Side-chain substitutions in a minibinder against ribosomal protein bS20

The surface covered by this binder is helical and rich in lysine and arginine, with valine, leucine, isoleucine and methionine set among the charges. It belongs to small ribosomal subunit protein bS20 from Bacillota. The binder is an 87-residue minibinder that meets it mainly through its second and third helices.

Target sequence: MANIKSAKKRIKQTQVRTLRNKIRKTMVRTAVRRFEDALNRNDLESAEMALRFCYARLDRAAQKGAIHRNAAARKKSRLTQRLNKLKSASA

Starting design: SQAEIDAALAKKYLARIKYYIQKLKDLLIENKRQGNKETPEFKRKRAYYLAQIANTAKEGASVMTEGLWAQASEGVDEVEEIINSPQ

Modelled complex:
């Protein structure tokens, strides 16, 4: 009886954690899309601003366990390289 | 203006997310009162509300602001608190 109640609670916790992780991942994708749109317009100022939002979203998602810390770090590095490439091309 | 249209649409998506979050909260609270029985009807409703929240978040992703996303996330945290609370 006690084990069955714990298992039912754990199933509910897993389902809500799955939903929370999906929302965190969507927040990351939204921020990245805004960054990509700014890069595509060659709008350096907007791209720099959007990159800061990407960092915040990736850090939060990693903190909440929606993505692994190493995956977040790798994504931040790749996004920064794309911005630096635009800066070099604009120089 | 397009910014006003996007803001209105974002508010509608958030309202729909909040609606299904509240339905999910009510379902979970009622289920606890009834002894946490996992009937087929309860499972079906839970899955439906979870899917509606996820799908609405996906549909609204292009117009949702960080502030509105924070509200949606806070609502999901409230659902988790209900599950974690003692019977």

All structures are computed, and each stated effect on binding reflects a prediction model's assessment of the interface rather than a measurement. Each candidate makes one substitution in the working design, the best design so far, and is compared with it.

1. A54V, in helix 2, ranks lower than the starting design. Binder Ala54 only grazes target Leu19 and Lys22, and with valine there the complex cannot be modelled with confidence. A branched side chain may be too bulky for the space.

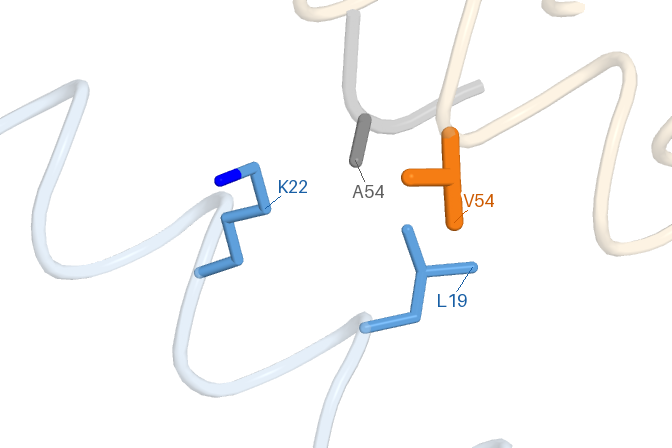
A54V beside target Leu19 and Lys22, with the old side chain in gray, the new one in orange and target residues in blue. The close-ups each come from a single predicted structure, whose polar contacts are dashed; some don't hold up in repeat predictions, and the text doesn't count them.

2. S73Q, in helix 3, is predicted to strengthen binding and enters the working design. Serine hydrogen-bonds to target Arg24, whereas the longer glutamine lies against both Ile23 and Arg24, probably covering more nonpolar surface. Elsewhere, binder Phe42 gains contact with target Lys12, and binder Ser62 forms a backbone hydrogen bond to target Arg34.

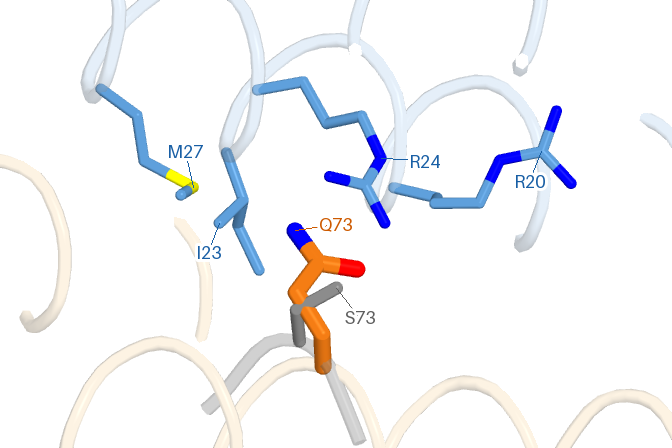
S73Q with target Arg20, Ile23, Arg24 and Met27.

3. V79R, in helix 3, ranks far lower. The valine rests against target Val16, and the arginine variant has no reliable placement on the target. A long, positive side chain is likely a poor match for a nonpolar spot on a basic helix.

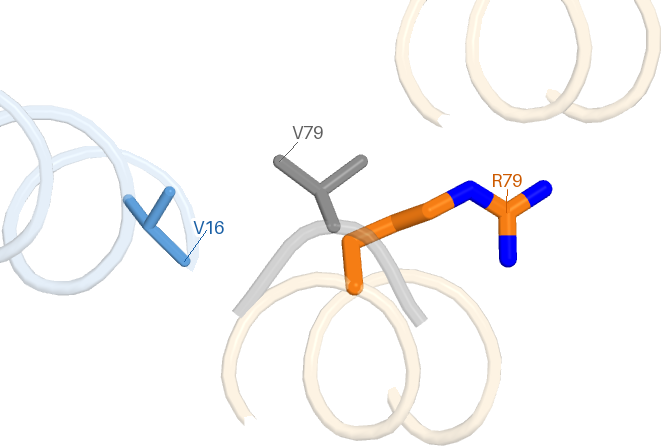
V79R with target Val16.

4. E38L, in the loop before helix 2, is predicted to weaken binding greatly. Both side chains touch target Lys8, but binder Ile83 loses contact with target Gln13, and binder Asn84 loses its backbone hydrogen bond to target Lys9. Removing a negative charge near several lysines may loosen this end of the interface.

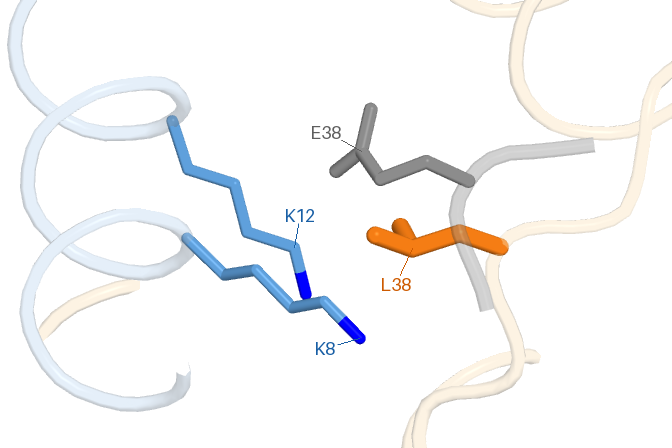
E38L with target Lys8 and Lys12.

5. With Q73D, the candidate ranks lower, so Gln73 stays. Aspartate trades the packing against target Ile23 and Arg24 for salt bridges with Arg24 and Arg60. New contacts also appear elsewhere, including a salt bridge from binder Asp77 to target Lys64. Covering the surface around Ile23 seems to be worth more here than pairing charges.

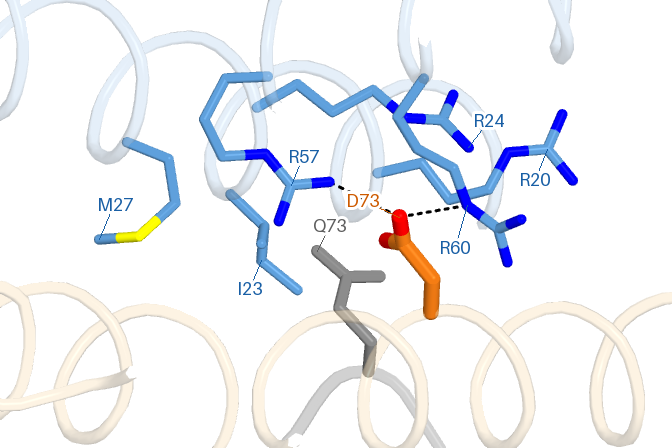
Q73D with target Ile23, Arg24, Arg60 and their neighbors.

6. L50V, in helix 2, is expected to weaken binding. Leucine sits against target Gln15 and Leu19, while valine scarcely reaches Leu19. Both are hydrophobic, so the loss probably comes from the shorter reach.

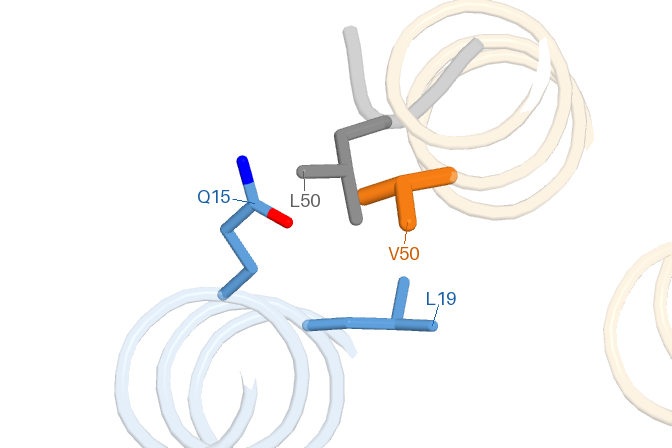
L50V with target Gln15 and Leu19.

7. K58L, further along helix 2, ranks lower. Neither lysine nor leucine does more than brush target Thr26. A backbone hydrogen bond from binder Ala61 to target Thr30 appears, while that from binder Ser62 to target Arg34 disappears. These contacts do not clearly explain the result.

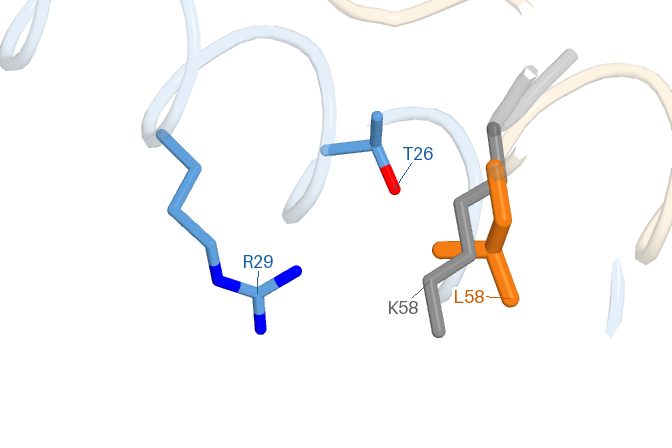
K58L with target Thr26 and Arg29.

8. For R46A, in helix 2, the prediction is weaker binding. Arginine lies against target Gln15 and hydrogen-bonds to it, whereas alanine keeps no lasting contact with the target. Binder Asn84 also loses its backbone bond to target Lys9. The position appears to need a side chain long enough to span the gap.

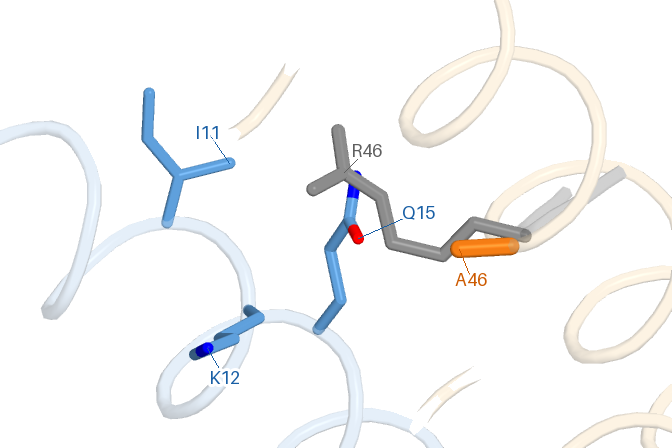
R46A with target Ile11, Lys12 and Gln15.

9. V76E, in helix 3, ranks far below the working design. Valine presses against target Arg20, and although glutamate could in principle pair with that arginine, no dependable model of the complex emerges. With target Val16, Leu19 and Ile23 nearby, the cost of burying a charge is a plausible cause.

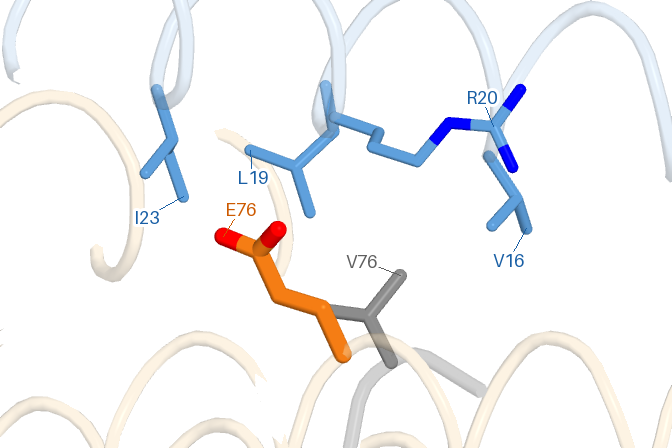
V76E with target Val16, Leu19, Arg20 and Ile23.

10. S62E, at the end of helix 2, ranks higher and is carried forward. Glutamate keeps the backbone hydrogen bond to target Arg34 and adds a salt bridge with Arg33, a likely source of the gain. Binder Leu28 also meets target Lys12, while binder Gln73 and Val79 lose their packing against target Arg24 and Val16, respectively.

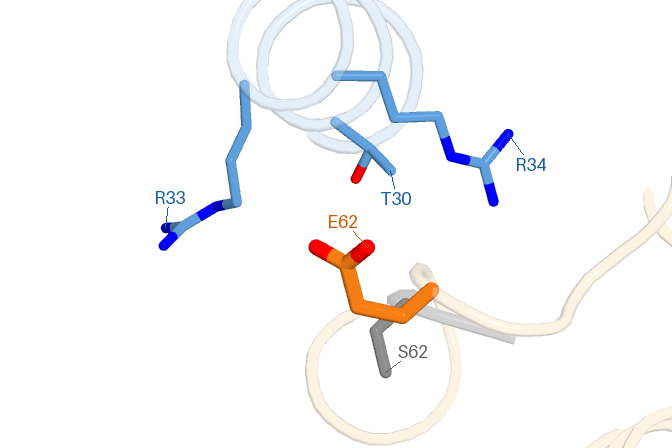
S62E with target Thr30, Arg33 and Arg34.

11. E38I is predicted to weaken binding. Isoleucine touches target Lys8 as glutamate does, so the contacts alone offer no explanation. Together with the leucine result, the outcome suggests that this loop position benefits from a negative charge.

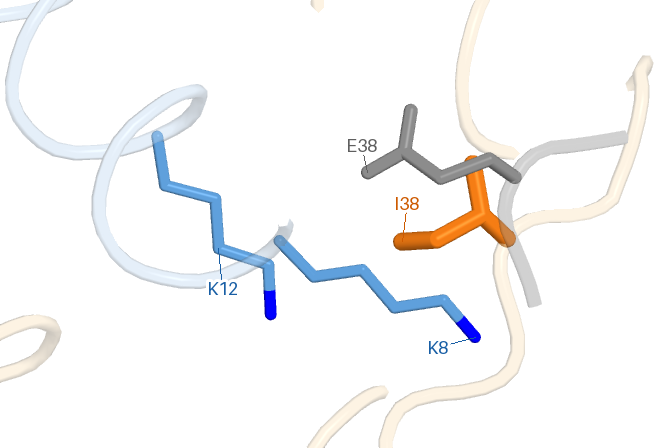
E38I with target Lys8 and Lys12.

12. R46I ranks lower. Isoleucine cannot make arginine's hydrogen bond to target Gln15 and only skims that residue. Binder Asn31 and Asn36 lose hydrogen bonds in the region of target Lys8 and Lys12, although binder Leu50, Gln73 and Val79 gain packing. As with alanine, insufficient reach may be responsible.

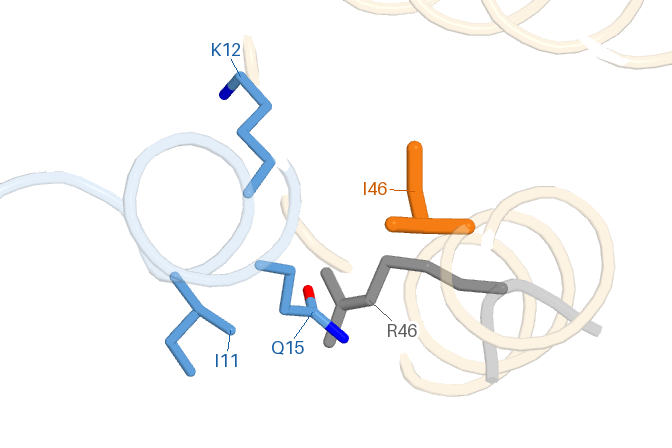
R46I with target Ile11, Lys12 and Gln15.

13. N84Q, near the end of helix 3, leaves the ranking about the same, and Asn84 is retained. The backbone hydrogen bond to target Lys9 survives, the hydrogen bond to target Gln13 goes, and binder Gln73 regains contact with target Arg24. The bond to Gln13 may contribute little, or its loss may be offset.

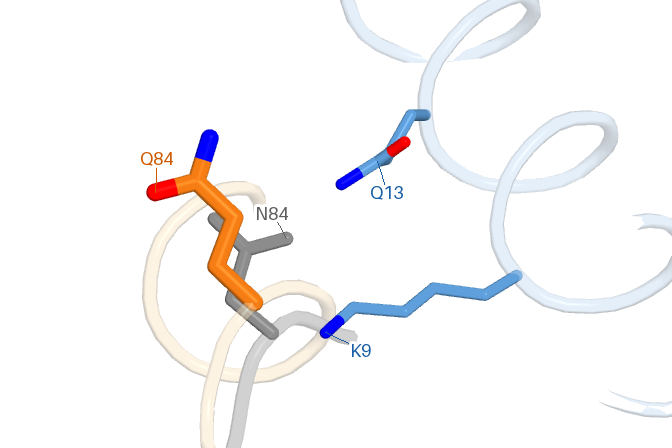
N84Q with target Lys9 and Gln13.

14. R46M is predicted to strengthen binding and joins the working design. Methionine gives up the hydrogen bond to target Gln15 but lies along both Gln15 and Lys12. Long, unbranched and neutral, it plausibly supplies the reach that alanine and isoleucine lack without placing a positive charge beside a lysine. Binder Val79 returns to target Val16, while binder Leu28 and Asn31 lose their contacts with target Lys12.

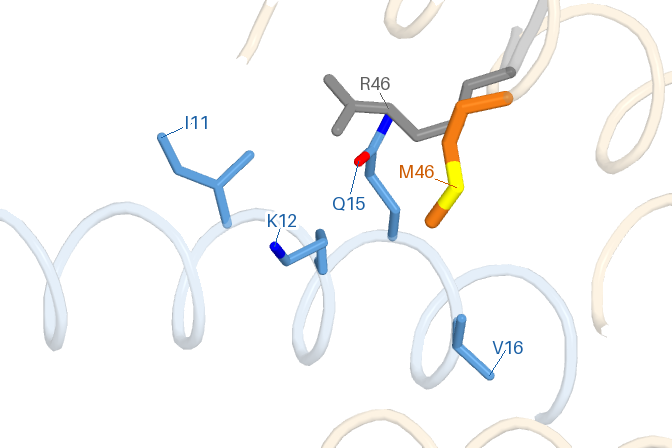
R46M with target Ile11, Lys12, Gln15 and Val16.

15. With I83Q, in helix 3, the candidate ranks far lower. Glutamine touches target Lys12, Gln13 and Val16 as isoleucine does, and adds a hydrogen bond to the backbone of Lys12. However, binder Glu38, Met46 and Asn84 lose contacts with target Lys8, Gln15 and Lys9, respectively. A polar amide in place of a hydrophobic side chain may unsettle the surrounding interface.

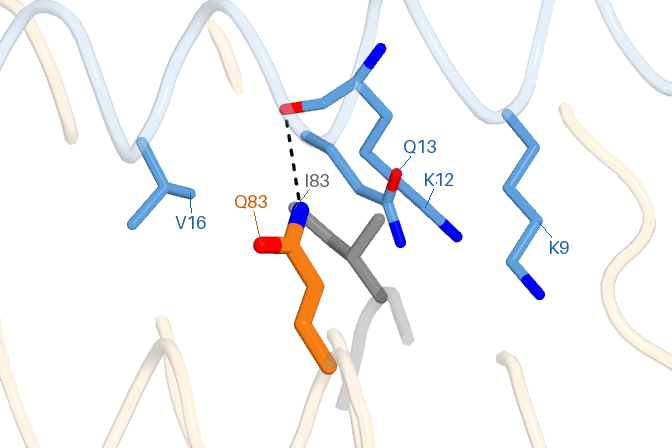
I83Q with target Lys9, Lys12, Gln13 and Val16.

16. Q73F ranks higher and is kept. In the working design glutamine rests only against target Arg24, whereas the phenylalanine ring spreads across Ile23, Arg24 and Met27. This fits the view that the site rewards nonpolar coverage. Binder Leu28 regains target Lys12, and binder Val79 loses its contact with target Val16.

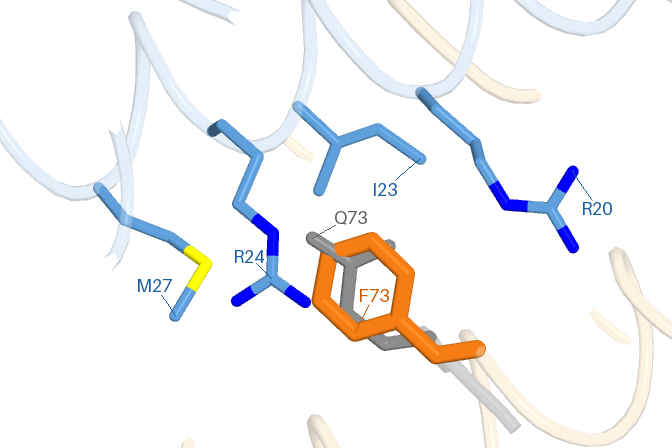
Q73F with target Arg20, Ile23, Arg24 and Met27.

The best design of the series carries R46M/S62E/S73F relative to the start. It ranks far higher than the starting design, and its interface is predicted with confidence.

Final design: SQAEIDAALAKKYLARIKYYIQKLKDLLIENKRQGNKETPEFKRKMAYYLAQIANTAKEGAEVMTEGLWAQAFEGVDEVEEIINSPQ

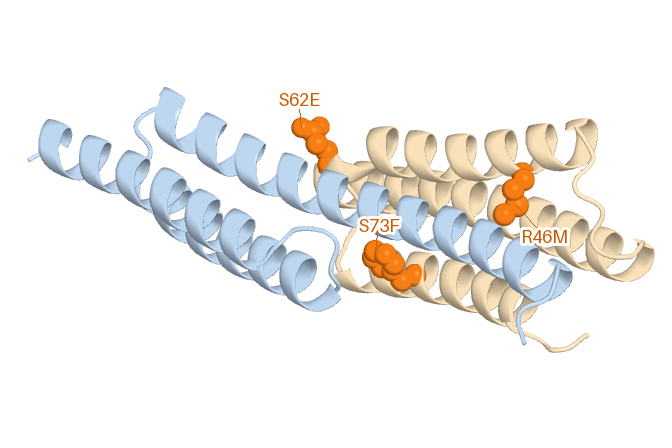
The whole final complex, with the target in pale blue, the binder in pale orange and the side chains of R46M/S62E/S73F as orange spheres.

On this target, the predictions favor a hydrophobic strip with acidic residues at its edges. Along the strip, binder Met46 supplies a long, neutral side chain against target Lys12 and Gln15, and binder Leu50 and Ile53 cover target Leu19. The aromatic rings of binder Trp69 and Phe73 cover target Ile23 and Met27. Binder positions 76, 79 and 83 do better with their aliphatic side chains than with the charged or polar ones tried, even though Val79 touches the target only in some models.

At the edges, the predictions favor glutamate at binder positions 38 and 62, which in the final model form salt bridges with target Lys12 and Arg33, respectively. Binder Glu66 pairs with target Arg57, and binder Asp77 and Glu80 with target Arg20, although these positions, like 53 and 69, are untested by substitution.

The changes to avoid are charge or polarity at binder positions 76, 79 and 83, shorter side chains at 46 and 50, and a hydrophobic residue at 38. Valine at 54, leucine at 58 and aspartate at 73 are also disfavored. Basic as this surface is, an added acid is predicted to help only where it does not displace nonpolar packing.